A tryptophan, with its broad, flat ring, stands out in the binding site examined here on rare lipoprotein A from Crossiella. It sits on a short strand, and the rest of the site is mostly loops, with a small helical stretch. The binder is a 63-residue miniprotein. Every structure here is a computer model, and every outcome is a prediction drawn from such models rather than a measurement.

The target sequence, which may be one domain of the protein, is: MPRRLFPLLAATTLLLAGPGVAAADPSGPPVLDCKASWYGVEGQPDRMTAYGERFDRLAMTTGARDWGHNTLLRVTWTGTGKSVEVRVNDFSPNAEAHPERCVNLTWAAFGALAPQSAGVLPVRVERLN

The binder starts as: VGTLYEEVVKKVEENELEPDGKVYEFEIEYMMDGEELTYIADFELDEEDGEIVVYNISPSPIQ

In silico complex, binder last:
């Protein structure tokens, strides 16, 4: 029985925030593949977002579930590679009804990617800040 | 021809929905981008002020 097999290379104990453990980022995931929807239909009365901002259907903003207020996101429609940059200022989508959706883009932000009649797009969402 | 928001208001009234903060989902026929199709509209009635917020509209998968 050879007893010289355990070098004292004490298992790496770099337990401090190893680069492979980014799942608990309080700012939300750096990348997420999901689906995007839109909101801000024409004729909607003025409203306040969940974070207390005046909703503007023409601003480059989004509701999001996985990212907090003022997070900047690049949303890429994976089918075409087109992208839009949006700021999170609202909470959405409904996780119970639509667990696959991660962002609810304004009418204008969605329209930068596809006609609103597309309804829902497969996207890659990248946190920029 | 009314706005899509007005069509959602009709669904709220027809179904006598109350402001309970729940998300509702209804089929709506609507002209969008020159095309009339059946759409699924997701919306809620804000629990605090009863405001109707339309969260999404997507084509019905059964068209």
């Amino acid at each position: 029985m050879p007893r010289r097999l355990f070098p004292l290379l004490a298992a790496t104990t770099l337990l401090l925030a190893g680069p492979g453990v980014a799942a608990a980022d309080p700012s939300g995931p750096p990348v997420l593949d999901c689906k995007a929807s839109w909101y801000g239909v024409e004729g909607q009365p003025d409203r306040m977002t969940a974070y207390g901002e005046r909703f503007d259907r023409l601003a480059m903003t989004t509701g999001a579930r996985d990212w907090g207020h003022n997070t900047l996101l690049r949303v890429t429609w994976t089918g075409t590679g087109k992208s839009v940059e949006v700021r999170v200022n609202d909470f959405s989508p409904n996780a119970e009804a639509h667990p696959e959706r991660c962002v609810n883009l304004t009418w204008a932000a969605f329209g930068a990617l596809a006609p609103q009649s597309a309804g829902v797009l497969p996207v890659r969402v990248e946190r920029l800040n | 021809v009314g706005t899509l928001y007005e069509e959602v208001v009709k669904k709220v009234e027809e179904n006598e929905l109350e402001p309970d903060g729940k998300v509702y989902e209804f089929e709506i026929e609507y002209m969008m981008d020159g095309e009339e199709l059946t759409y699924i509209a997701d919306f809620e009635l804000d629990e605090e002020d009863g405001e109707i917020v339309v969260y999404n509209i997507s084509p019905s998968p059964i068209q």

In the starting model, the binder's helix lies against the target loop from V41 to P45. Its strands and loops reach target W38 (that tryptophan), R47, H98 and S117. Each step alters the best design so far and is compared with it.

Problem: What happens when D42E, in the binder's second strand, is combined with I57G, in a loop?

Solution: Predicted binding is reduced, and the complex can no longer be modelled with confidence. Binder D42 had a hydrogen bond to target H98 and a salt bridge to R101, while binder I57 rested on target W38 and V41. Lengthening the acid or removing the hydrophobic side chain could each be responsible.

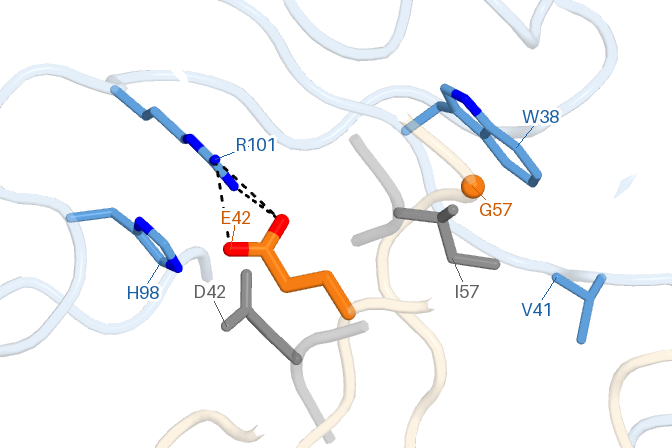
D42E and I57G near target W38, V41, H98 and R101, with old side chains in gray, new ones in orange and target residues in blue. Dashes in these pictures mark polar contacts in a single prediction; some don't hold up in repeat predictions, and the text doesn't count them.

Problem: How does V54I, in the third strand, affect the design?

Solution: It is expected to be a weaker binder. Valine lay against target V41, but isoleucine yields no reliable binding arrangement. The extra carbon may crowd the fit, though the model cannot show this.

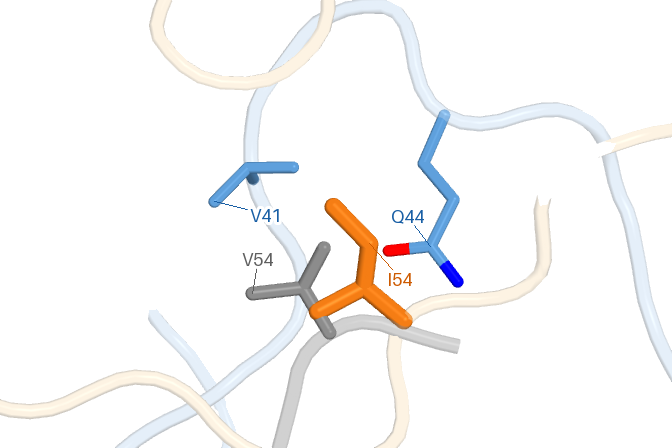
V54I with target V41 and Q44.

Problem: What follows from D33N, in a loop, together with E51R, in the third strand?

Solution: The pair comes out behind in the prediction, and the binder's placement becomes uncertain. Binder D33 had hydrogen-bonded to target S117, including its backbone, while binder E51 only grazed the target loop from Q44 to R47. Neutralizing the former or putting a positive charge near target R47 might hurt, but the effects cannot be separated.

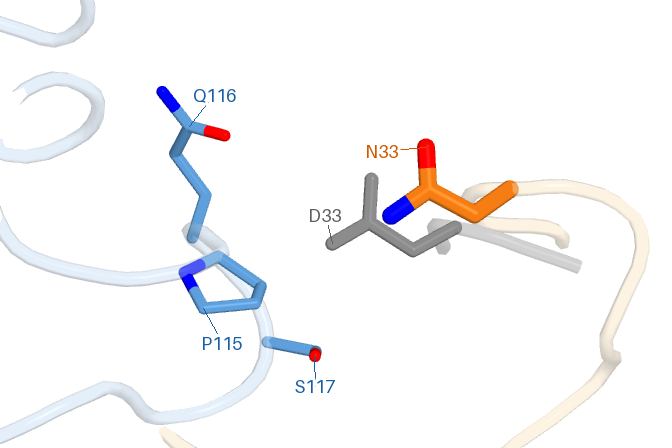
D33N with target P115, Q116 and S117.

Problem: What does P59Y do in the fourth strand?

Solution: Predicted binding is essentially unchanged, so proline stays. Tyrosine leaves target A118 for W38 and V41, and the binder shifts. Binder D46 and E48 gain salt bridges to target R47, while binder V53 and V54 lose their packing and binder Y55 loses a backbone hydrogen bond. Gains and losses seem to cancel.

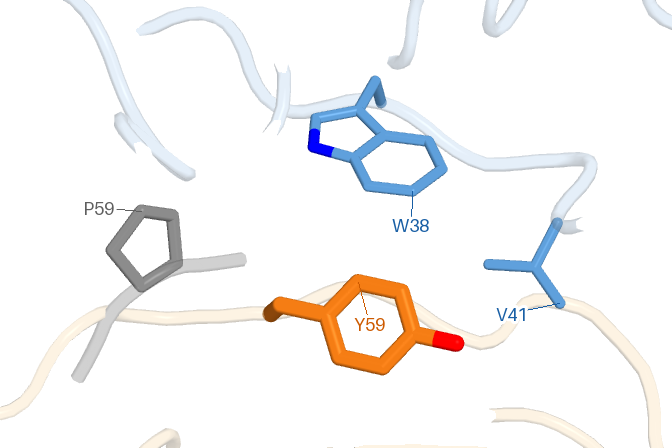
P59Y with target W38 and V41, the old binder laid onto the new pose.

Problem: How does the binder fare with Y39H, in the second strand, plus P59V?

Solution: The modelled interface improves, and both changes are carried forward. Histidine keeps tyrosine's contact with target S117 and adds a hydrogen bond to its backbone, a bond that binder D33 gives up. Valine moves from target A118 onto W38, a suitable surface for a nonpolar side chain. The binder shifts, its D46 and E48 pair with target R47, and its V53 and V54 lose their packing. Neither change can be credited alone.

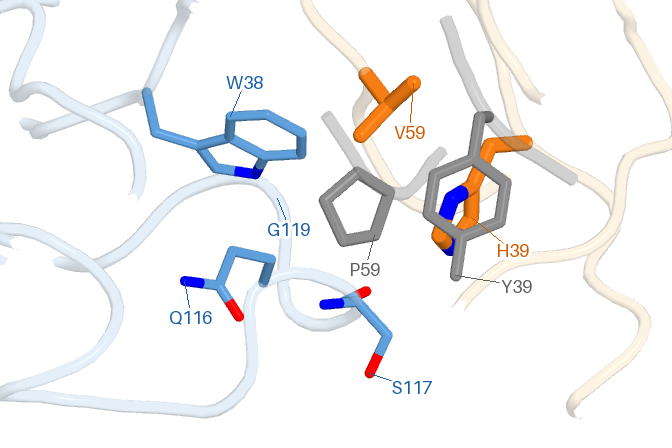
Y39H and P59V with target W38, Q116, S117 and G119, the old binder laid onto the new pose.

Problem: What is the effect of Y5R, in the helix, along with D42A?

Solution: The modelled interaction gets weaker. Tyrosine covered target G43, Q44 and P45, whereas arginine reaches only G43, albeit with a hydrogen bond to its backbone. Alanine cannot make aspartate's hydrogen bond to target H98. Either loss could matter.

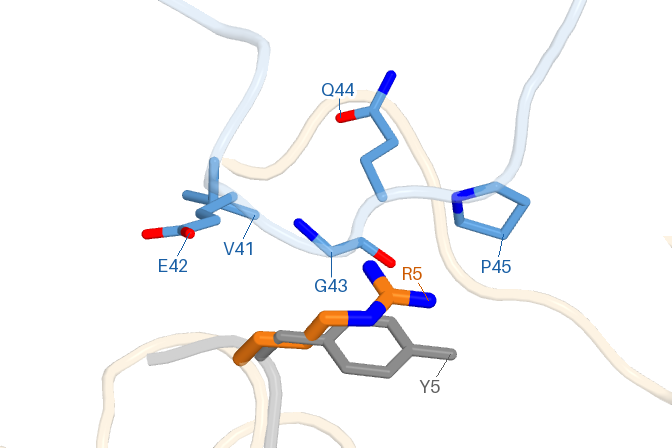
Y5R with the target loop from V41 to P45.

Problem: What does D42E do on its own?

Solution: The design comes out behind in the prediction. Glutamate keeps the hydrogen bond to target H98 and even adds packing against it, so the contacts do not explain the decline. The longer, more flexible side chain may cost more to hold in place.

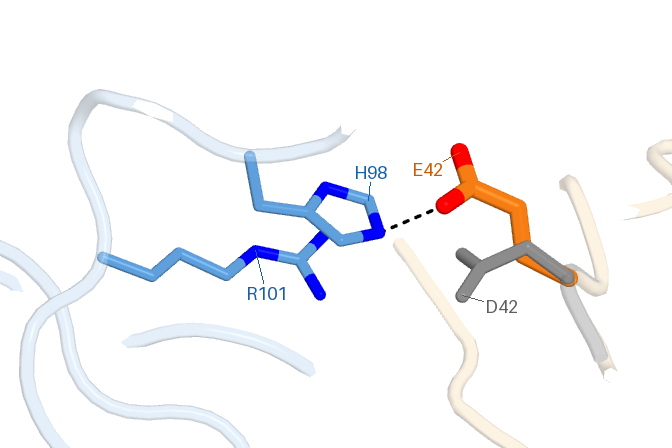
D42E with target H98 and R101.

Problem: How does L37P, in the second strand, affect the interface?

Solution: The modelled interface deteriorates. Leucine rested on target S117, but proline makes no lasting contact, and nearby binder H39 loses its hold on S117 too. Proline lacks a backbone NH and probably distorts the strand. A regained salt bridge from binder D42 to target R101 does not compensate.

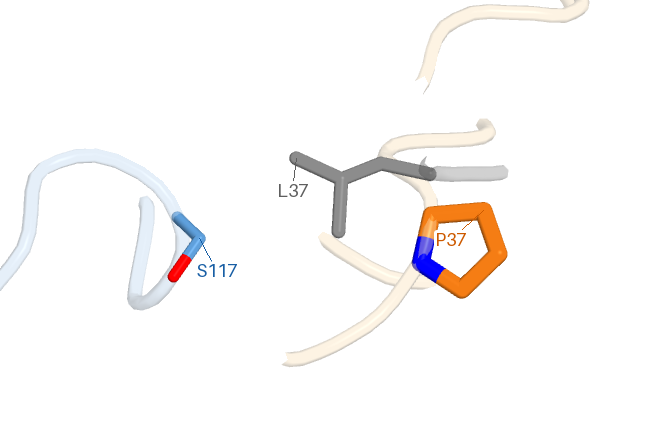
L37P with target S117.

Problem: What comes of Y55W, in the third strand?

Solution: This design is expected to be a stronger binder and becomes the best design so far. Tyrosine leaned only on target R47, while tryptophan also reaches target Y39, Q44 and F55. Its larger ring system appears to fill this partly aromatic patch better. Binder D42 also recovers its salt bridge to target R101.

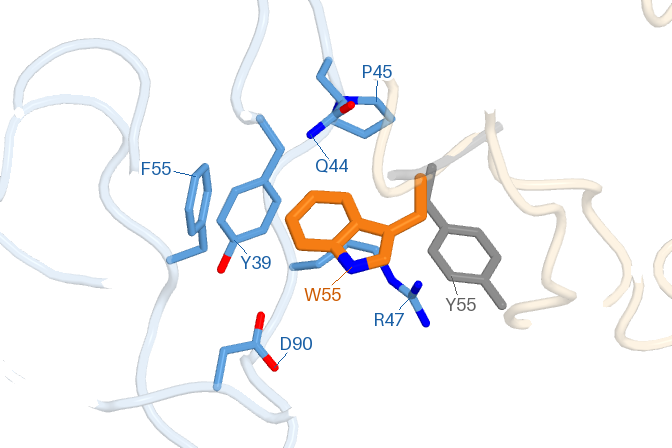
Y55W with target Y39, Q44, P45, R47, F55 and D90.

Problem: What happens with N56K, in the adjoining loop?

Solution: Predicted binding is greatly improved, and lysine is kept. Asparagine only brushed the target. Lysine lies along target Y39 and S92, forms a salt bridge with D90 and hydrogen-bonds to the backbone of F91. Its length and positive tip seem well matched to an acidic spot that asparagine left unused.

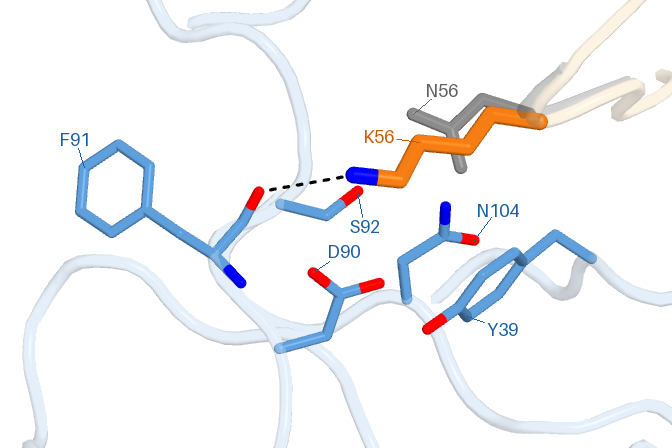
N56K with target Y39, D90, F91, S92 and N104.

Problem: How does T38E, in the second strand, compare?

Solution: The prediction hardly moves, and threonine stays. Neither side chain makes lasting contact with the target, so the new charge has no evident partner there.

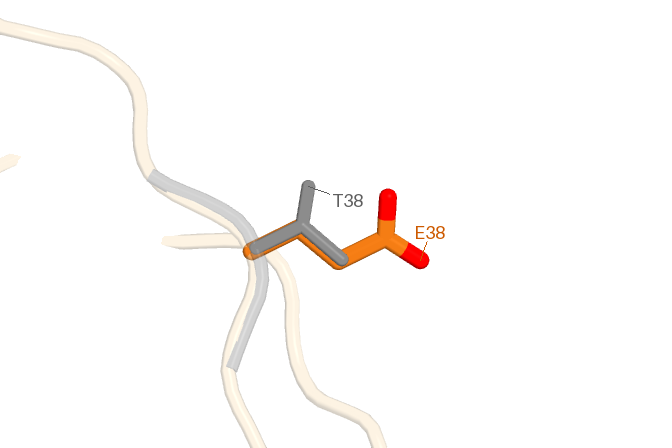
T38E, with no target residue close enough to be drawn.

Problem: What does E44H do, farther along that strand?

Solution: Predicted binding stays level, and the change is not adopted. Glutamate only skimmed target N94, and histidine has no consistent contact. Binder L4 slips off target W38 without apparent cost.

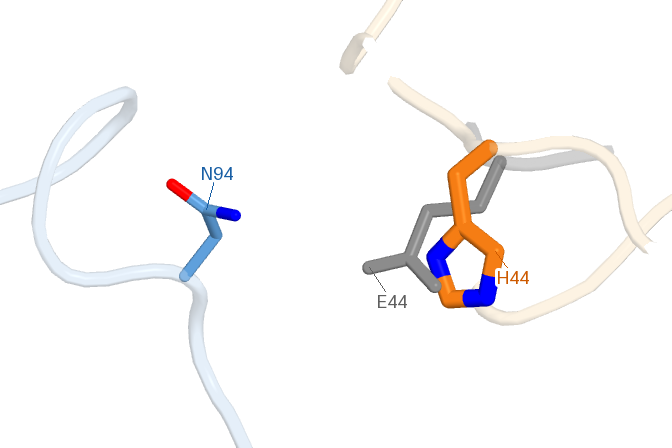
E44H with target N94.

Problem: What is the result of L4I, in the helix?

Solution: The modelled interaction gets weaker. Both side chains touch target W38 and V41, so the contacts offer no explanation. Isoleucine branches closer to the backbone, which may suit the helix or the local fit less well.

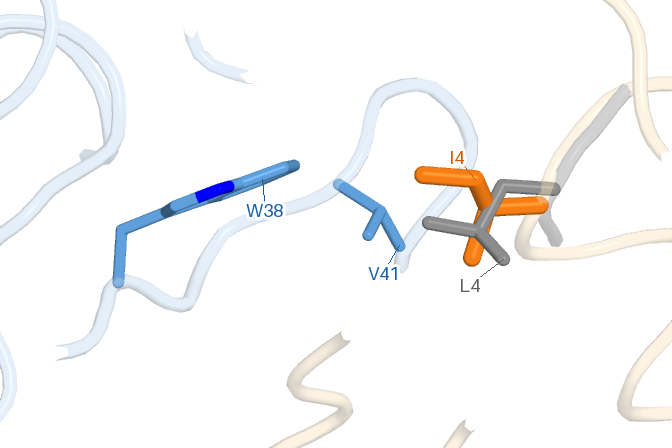
L4I with target W38 and V41.

Problem: How does the design respond to W55F?

Solution: Predicted binding is reduced. Phenylalanine keeps target R47 but loses target Y39, Q44 and F55. Binder Y5 also loses touch with target V41, and binder V53 with R47. As with tyrosine earlier, a single ring seems too small to span the patch.

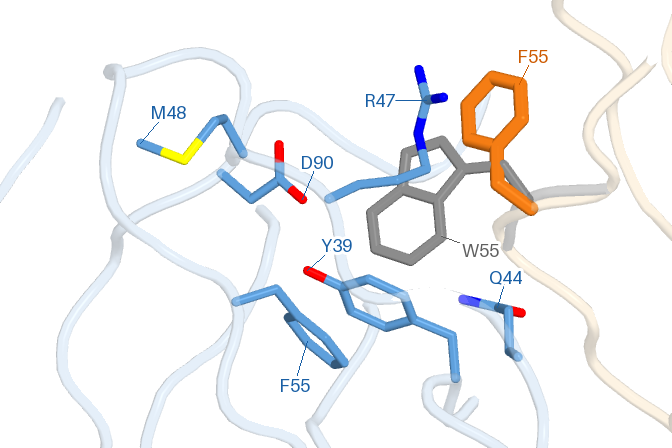
W55F with target Y39, Q44, R47, M48, F55 and D90.

Problem: What about E25I, in the first strand?

Solution: The modelled interface is about as good as before, and glutamate remains. It had only marginal contact with target H98, and isoleucine makes no stable contact. The salt bridge from binder D42 to target R101 disappears, as does binder L4's contact with target W38, suggesting that neither is essential.

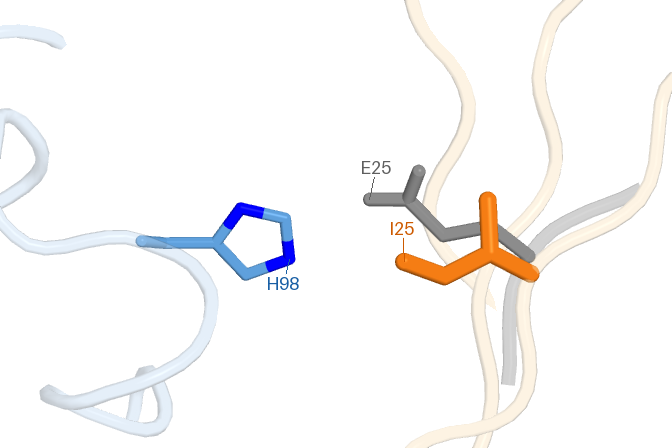
E25I with target H98.

Problem: What happens when M32H, in the first strand, accompanies V59S?

Solution: The design comes out far behind in the prediction. Methionine lay on target Q116 and S117, whereas histidine turns to W107. Small, polar serine scarcely reaches target W38, which valine had covered. Binder Y5 and L37 lose contacts too, and new ones from binder S60 and P61 do not make up the difference. Either change could be the main cause.

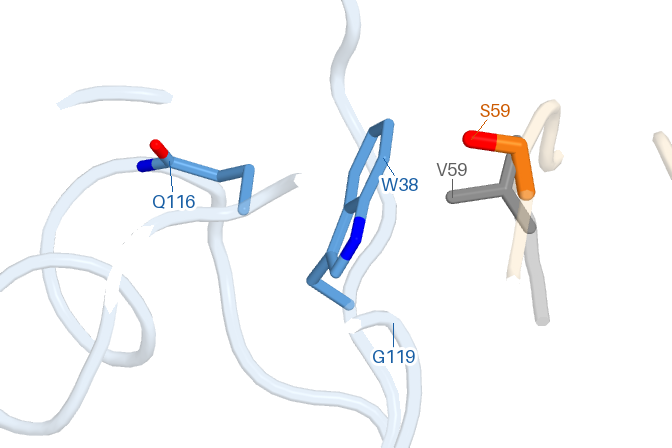
V59S with target W38, Q116 and G119.

Problem: What does V59F do by itself?

Solution: The modelled interface deteriorates sharply. Phenylalanine keeps target W38 and adds S117 and G119, but binder L37 loses its packing on S117, binder H39 its hydrogen bond there, and binder L4 its contact with W38. The ring may displace these neighbours. Tyrosine was tolerated here in the starting design, where the binder shifted, so the cost of bulk probably depends on the surroundings.

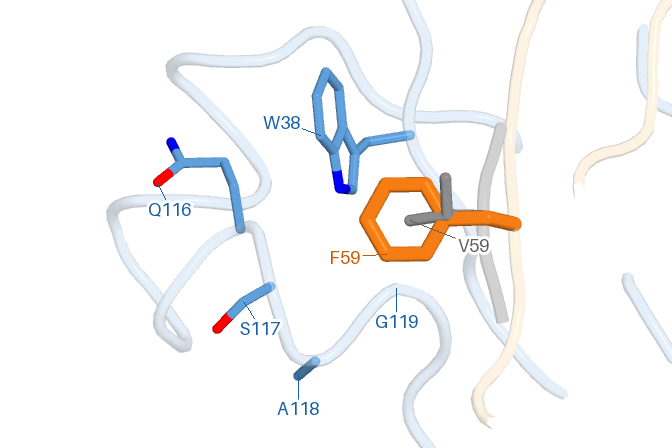
V59F with target W38, Q116, S117, A118 and G119.

The best design overall carries Y39H, Y55W, N56K and P59V. It is predicted to bind far better than the start, and its interface is modelled with confidence.

Its sequence is: VGTLYEEVVKKVEENELEPDGKVYEFEIEYMMDGEELTHIADFELDEEDGEIVVWKISVSPIQ

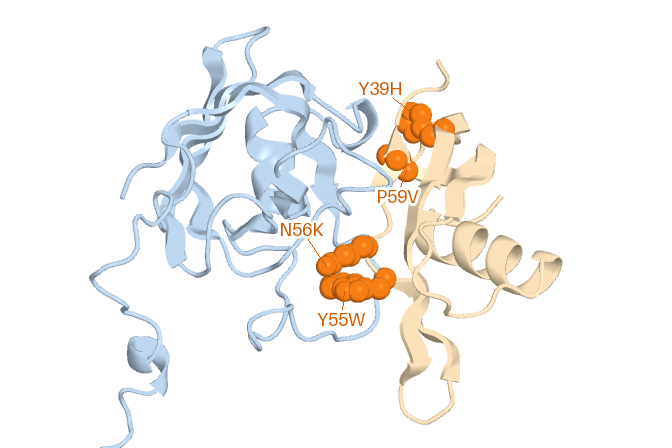
The final complex, with the target in pale blue, the binder in pale orange and side chains that differ from the start as orange spheres.

For this target, the predictions most clearly favor a long, positive side chain at binder position 56, reaching target D90 and the backbone of F91. Beside it, they favor tryptophan at 55, spread across target Y39, Q44, R47 and F55. Target W38 and V41 are covered by moderately sized nonpolar side chains, the binder's L4, I57 and V59, with binder Y5 along the neighbouring loop.

The favored design also meets target S117 with binder M32, L37 and the hydrogen-bonding H39. It places a short acid at binder 42 beside target H98 and R101, and acids at binder 46 and 48 against target R47. Binder positions 25, 38 and 44 appear indifferent to the changes tried.

The predictions argue against proline at binder 37, glutamate at 42, a smaller ring at 55, phenylalanine at 59, and even the seemingly mild swaps to isoleucine at 4 and 54. They favor side chains that reach an unused partner on the target while leaving neighbouring contacts intact.